Editing a minibinder against a KTSC domain-containing protein

The target is a KTSC domain-containing protein from Pseudomonadota.

Target sequence: MEMKRLNATGLRSAGYDERSRKLVVETTAGTFEYSNVSPEVYRRLMASPSPASYYRESIEEEEYARRRVSDPSRPKADPNSLFD

Starting binder sequence: QSVRDLFRSFFRENGMHELLNFDFSGWHPNRPSAMSIIEVAAAVAKYLGLSEYQEDFLAEALVDEAEKAKSLDELVERVRSLMARAVRKKRRSQ

Modelled complex:
Amino acid sequence: MEMKRLNATGLRSAGYDERSRKLVVETTAGTFEYSNVSPEVYRRLMASPSPASYYRESIEEEEYARRRVSDPSRPKADPNSLFD
Amino acid sequence: QSVRDLFRSFFRENGMHELLNFDFSGWHPNRPSAMSIIEVAAAVAKYLGLSEYQEDFLAEALVDEAEKAKSLDELVERVRSLMARAVRKKRRSQ
């Protein structure tokens, strides 16, 4: 899946796979995979003049099944080590 | 009780009075979006003087705790615990 950069506060990139119909959105708070997403939703996200608003209103607030995606390059959050 | 009320009471209890005016108007009361968590983490980071890395790490940790929760009460407890630890650690390092 090719990830394309988003120019928006809190969003880093997004990618879409037409075969699996999965949308992946990389945010500063984690990376999320959404199932059964149409390619139109991805195209509108990438073309939006306000991607952060589109993502919140048209992806996060919808009923898509969401899964947290592990990023092996980022350590798992540990509150004990957060501010050491 | 909502996640919004959790953050407001937490700010009050810890003397973070500048944050009591944080705008929660776009928040889902029971399931905060990642974008909402990013916003409150930025406000907390500014107040505490966190680095950009610490701010992102806080936002990620908050989302992780929210996803582990199986009820609103558990969500409130998990988020409050994380926030309390972050504030205590930052204040000790100052």

All structures and effects on binding described here are computed predictions, and none comes from an experiment.

What does V63D do to the starting binder, the first parent, whose V63 rests against target A29 from helix 3? The mutant ranks worse. It cannot be placed reliably on the target, so its contacts are unknown, but a charged carboxylate probably makes a poor neighbor for alanine's methyl group.

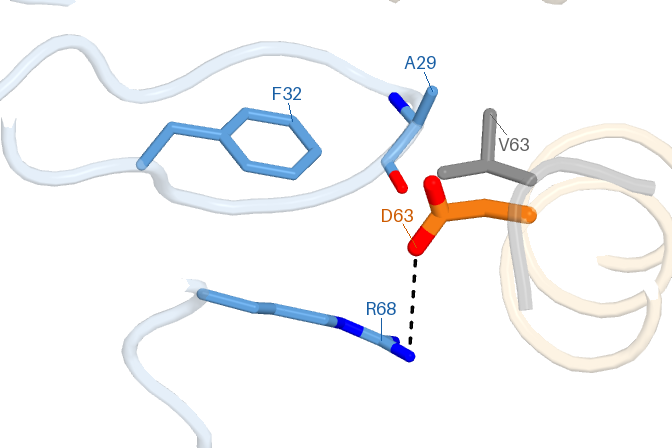
V63D near target A29, F32 and R68, with the old side chain gray, the new one orange and target residues blue. Throughout, dashed lines are the polar contacts of just the one model drawn; the text follows the consensus of the predictions, so the two can differ.

Binder A59, a turn earlier in helix 3, also touches target A29, so how does A59Y fare? It is predicted to diminish binding sharply. No dependable binding arrangement emerges, and the likely trouble is that a tyrosine ring needs more room than this spot offers.

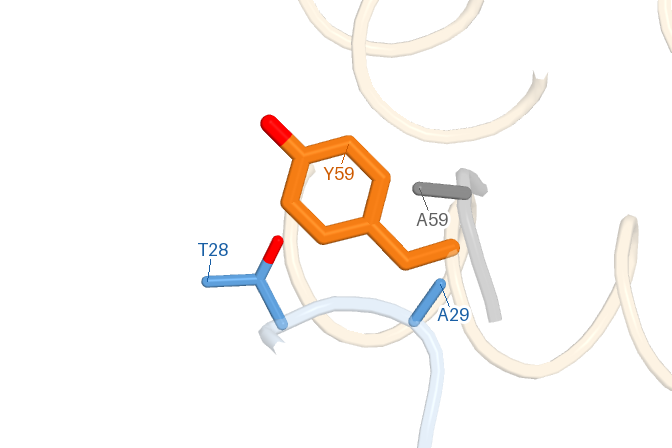
A59Y beside target T28 and A29.

What follows from I38Q/V63D, which replaces both the valine against target A29 and a helix 2 isoleucine lying across target G10, T27 and A29? The mutant ranks worse than the parent. Its placement is uncertain. Both edits put polar groups at apparently nonpolar contacts, but V63D ranks worse alone, so the effect of I38Q is unclear.

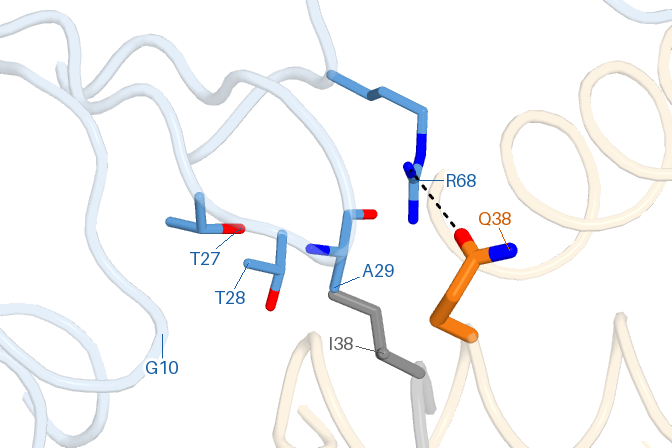
I38Q with target G10, T27, T28 and A29.

How does E67K affect helix 3, where binder E67 forms a salt bridge with target R66? It is predicted to be very harmful. The complex is too uncertain to read, though the edit presumably turns attraction to that arginine into repulsion.

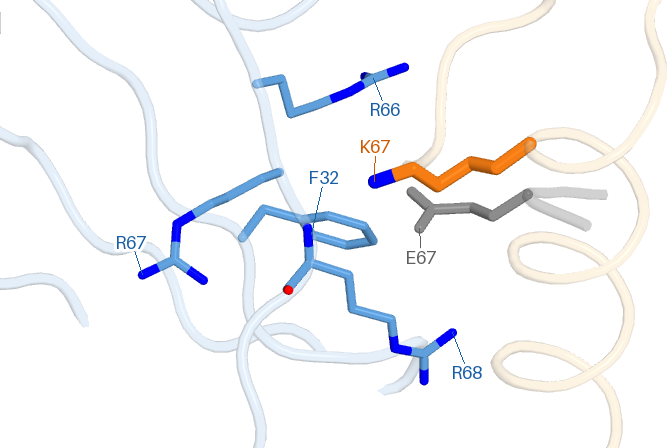
E67K near target F32, R66, R67 and R68.

What about I38N/A59L, which changes the isoleucine on target G10, T27 and A29 along with the alanine on target A29? This mutant ranks far worse. It has no trustworthy docked position. Lost nonpolar contact at binder position 38, crowding at 59, or both could be responsible.

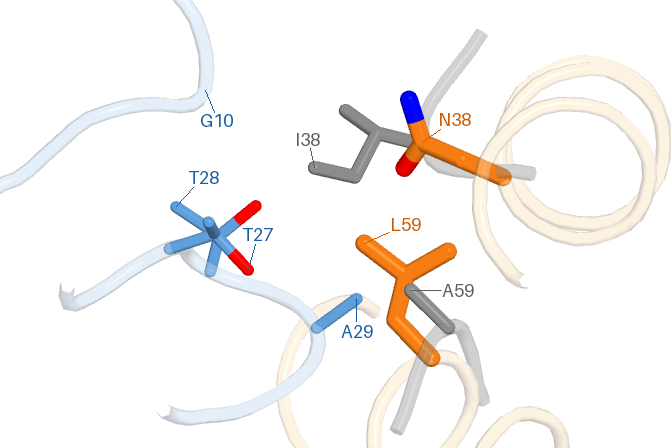
I38N/A59L, laid onto the parent's pose, with target G10, T27, T28 and A29.

In helix 3, binder D56 forms a salt bridge with target R12, and binder D64 with target R68. What does D56E/D64R do? It is predicted to boost binding greatly, and the mutant becomes the parent. Binder E56 keeps its bridge, lies against target R12 and T28, and adds a salt bridge and a backbone hydrogen bond with target R74. Binder R64 rests on target R68 despite their like charges, as arginines sometimes do by stacking. Elsewhere, binder Y53 meets target P75 and binder A59 meets target T28, while binder A34 leaves target F32. The wider contact may explain the gain, but this mutant isolates neither edit.

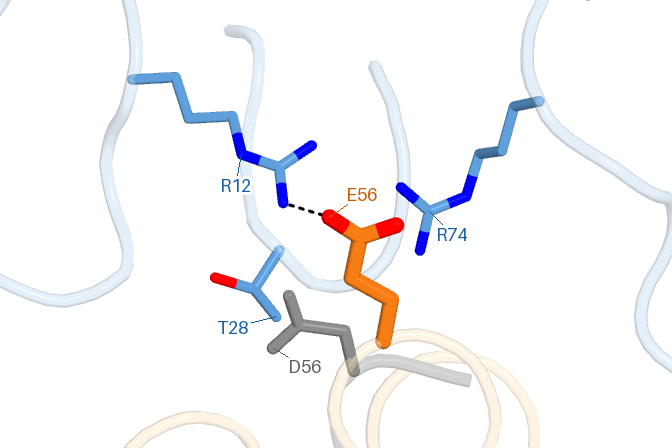
D56E among target R12, T28 and R74.

What happens with Q54E/E56D, which alters a helix 3 glutamine lying on target F83 and shortens the acid bridging target R12 and R74? The mutant ranks better and takes over as parent. Binder E54 only grazes target F83, while the restored D56 holds both bridges and the backbone hydrogen bond, so these do not require glutamate. Binder L82 loses contact with target P79. The contacts do not explain the improvement.

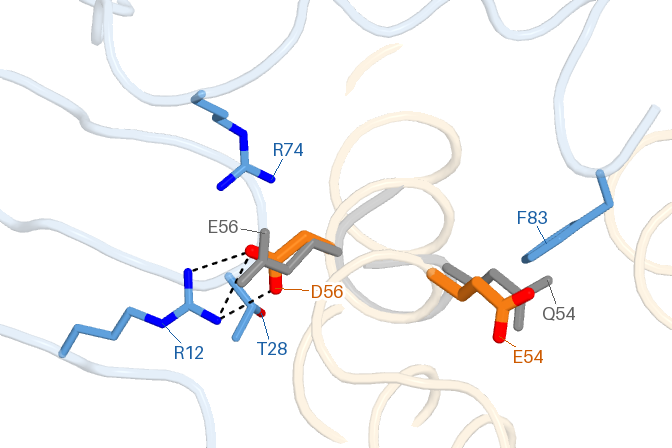
Q54E/E56D with target R12, T28, R74 and F83.

Midway along helix 3, binder E60 touches target A29 and pairs with target R74, while binder A61 brushes target P79. How does E60M/A61G rank? It ranks far worse. M60 hardly reaches the old partners, G61 makes no lasting contact, and binder D56 loses its backbone hydrogen bond to target R74. The missing charge may be to blame, as may glycine's tendency to loosen a helix.

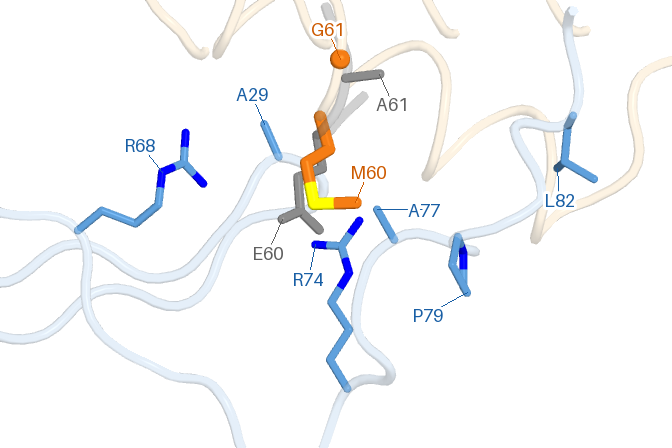
E60M/A61G near target A29, R74, A77 and P79.

Does K89R matter in helix 4, where the lysine leans on target F83? It is predicted to be harmless, with no real gain, and the parent stays. R89 touches target L82 and hydrogen-bonds to the backbone of target N80, apparently an even trade between two long, positive side chains.

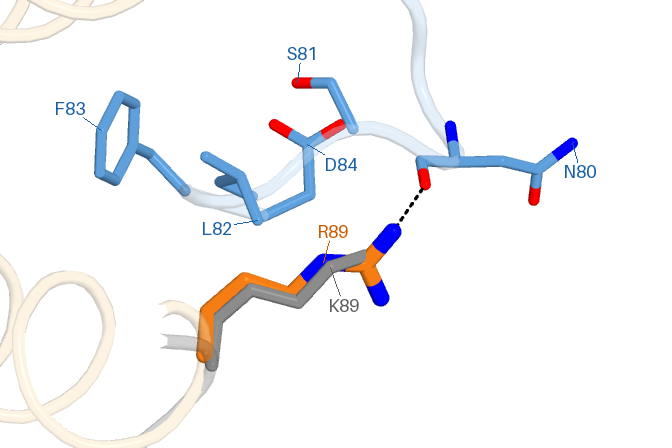
K89R alongside target N80, L82, F83 and D84.

What comes of E60V/E67D, given that binder E60 contacts target A29 and R74, and binder E67 now bridges target R66 and R68? The pair is predicted to diminish binding severely. V60 retains only target A29, and D67 only target R66. Contacts appear at target F32, but binder Y53 leaves target P75 and binder D56 loses its backbone hydrogen bond. The broken salt bridges are a plausible cause, with each edit's share unknown.

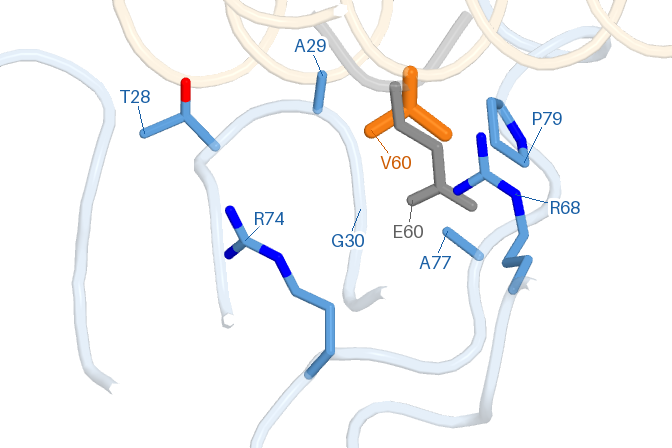
E60V with target A29, R68 and R74.

What is the effect of R92N, at a helix 4 position that just skims target D84? The mutant ranks about level with the parent and is not kept. N92 has no persistent partner, and there was probably little to lose.

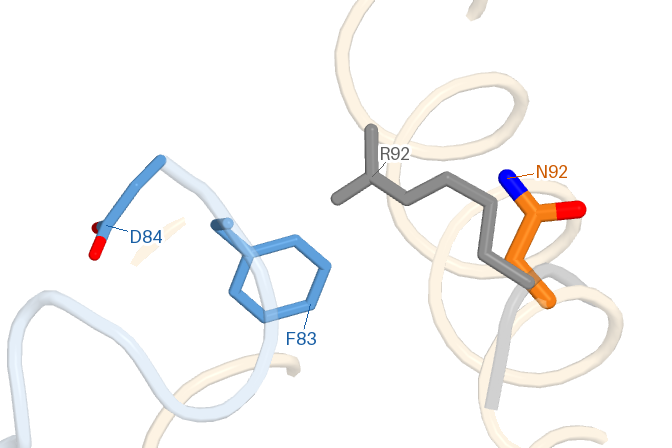
R92N near target F83 and D84.

How does E60R/R64N fare, replacing the glutamate on target A29 and R74 and the arginine on target R68? It is predicted to be very harmful. R60 still touches target A29 and bridges to target D71, but sits near the positive target R68, to which N64 hydrogen-bonds. Binder Y53, D56 and F57 lose contacts along the target loop from R74 to A77. Every mutant lacking binder E60 ranks far worse, suggesting that its bridge steadies this loop, although each carries a second edit.

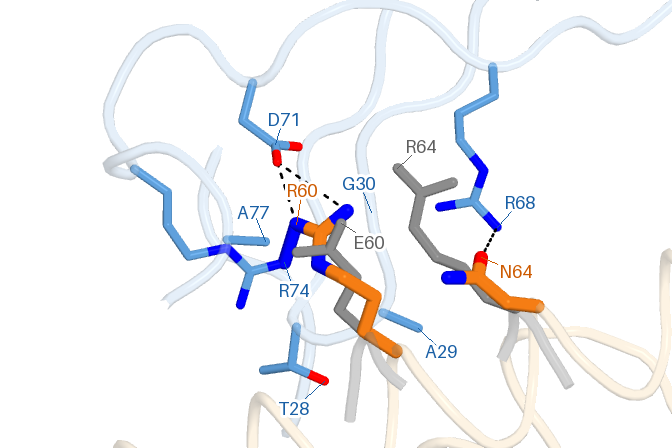
E60R/R64N among target A29, R68, D71 and R74.

Binder A86 in helix 4 sits against target F83, so what does A86L change? The ranking is about the same, and the parent keeps alanine. L86 touches the same ring, which suggests that a larger nonpolar group fits in this parent but adds little.

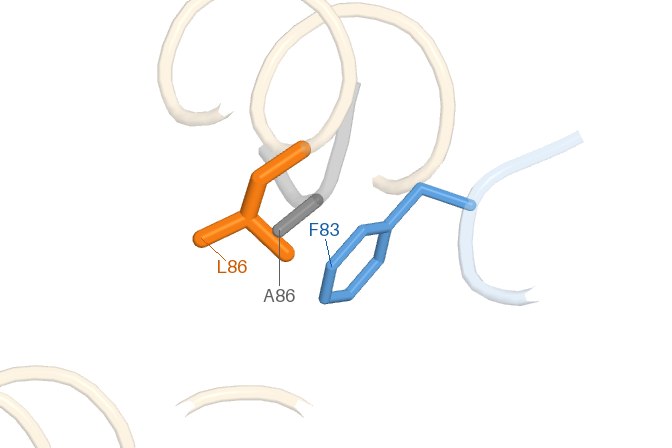
A86L beside target F83.

What does F57V do in helix 3, where the phenylalanine lies against target A77 and L82? It is predicted to be helpful and is carried forward. V57 keeps both partners and adds target F83. Binder L50 now reaches target L82, and binder Y53 hydrogen-bonds to the backbone of target D78. A smaller side chain may let the target's tail settle more closely.

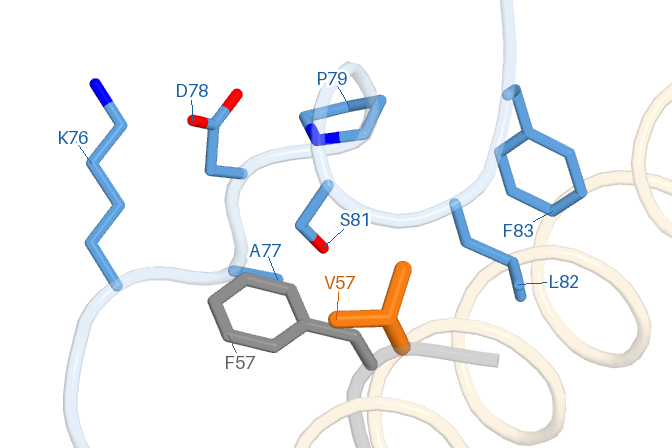
F57V with target A77, D78, L82 and F83.

With binder A86 now touching both target L82 and F83, how does A86H rank? It ranks far worse. H86 keeps these partners, but binder L50 and L58 lose target L82, and binder Y53 loses a hydrogen bond to the backbone of target K76. Leucine is tolerated in the earlier parent, so size alone is a doubtful explanation. The rigid, polar ring may disturb this nonpolar cluster.

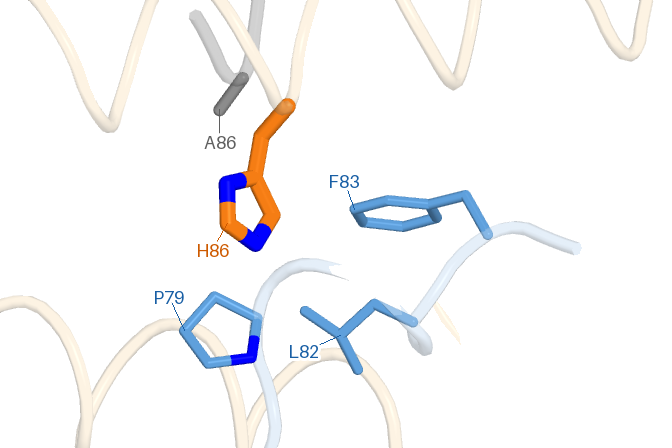
A86H near target P79, L82 and F83.

What results from A61Y, at a helix 3 alanine that now contacts target F83? It is predicted to boost binding, and this mutant becomes the parent. Y61 spreads over target A77, P79 and F83 and hydrogen-bonds to the backbone of target A77. The ring probably fills open space while its hydroxyl secures the loop.

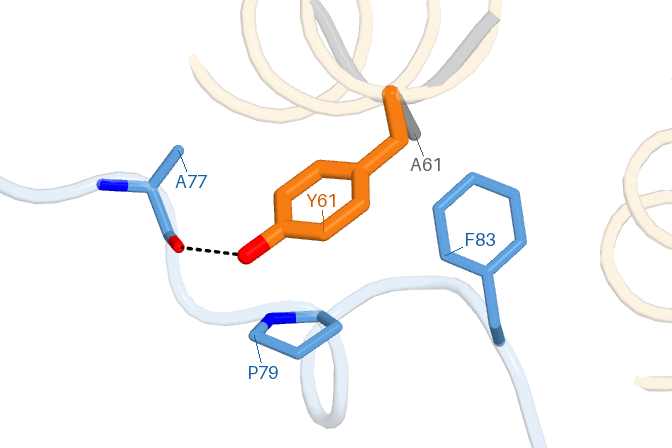
A61Y with target A77, P79 and F83.

How does L82K turn out, when the binder's L82 in helix 4 rests on target F83? It is predicted to be harmful and is dropped. K82 still touches the ring, but binder R92 loses a salt bridge that it makes with target D84 in this parent. A charge probably suits this nonpolar spot less well than leucine.

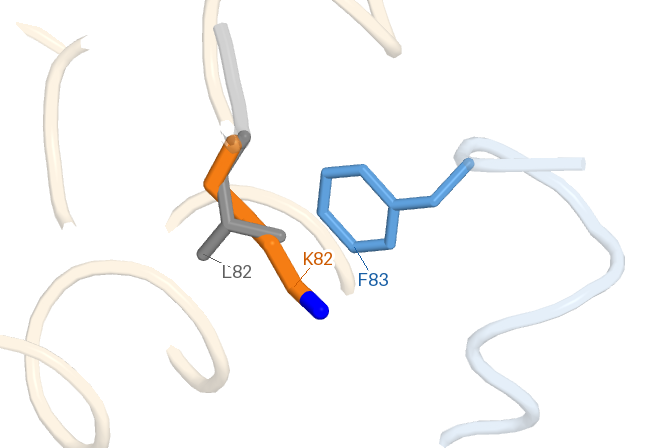
Binder edit L82K beside target F83.

The best design overall carries Q54E/F57V/A61Y/D64R. It ranks far better than the start, and its interface is predicted with confidence.

Final binder sequence: QSVRDLFRSFFRENGMHELLNFDFSGWHPNRPSAMSIIEVAAAVAKYLGLSEYEEDVLAEYLVREAEKAKSLDELVERVRSLMARAVRKKRRSQ

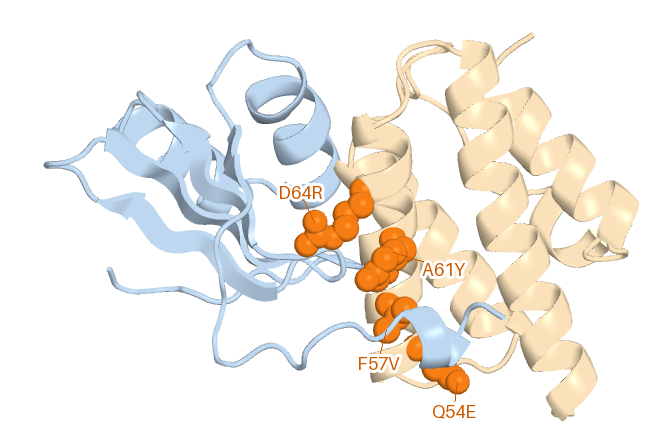
The final complex, with the target pale blue, the binder pale orange and the side chains that differ from the start as orange spheres.

The predictions favor a binder that meets the target's arginines with acids along helix 3: D56 for target R12 and R74, E60 for target R74, and E67 for target R66 and R68. Position 64 is the exception, since the best design places arginine against target R68, though that edit is never tested alone. Around target A29, they favor nonpolar I38 and V63 and a small A59. In helix 2, binder M35 lies against target L11, A52, Y55 and R56, and binder E39 pairs with target R56, but no mutant probes either.

For the target's tail, especially its L82 and F83, the predictions favor a nonpolar bed of binder V57, L58, L82 and A86, with binder Y53 and Y61 hydrogen-bonding to the nearby target backbone. They disfavor bulk at binder position 59, aspartate at 63, lysine at 67 or 82, histidine at 86, and mutants that give up the acid at 60.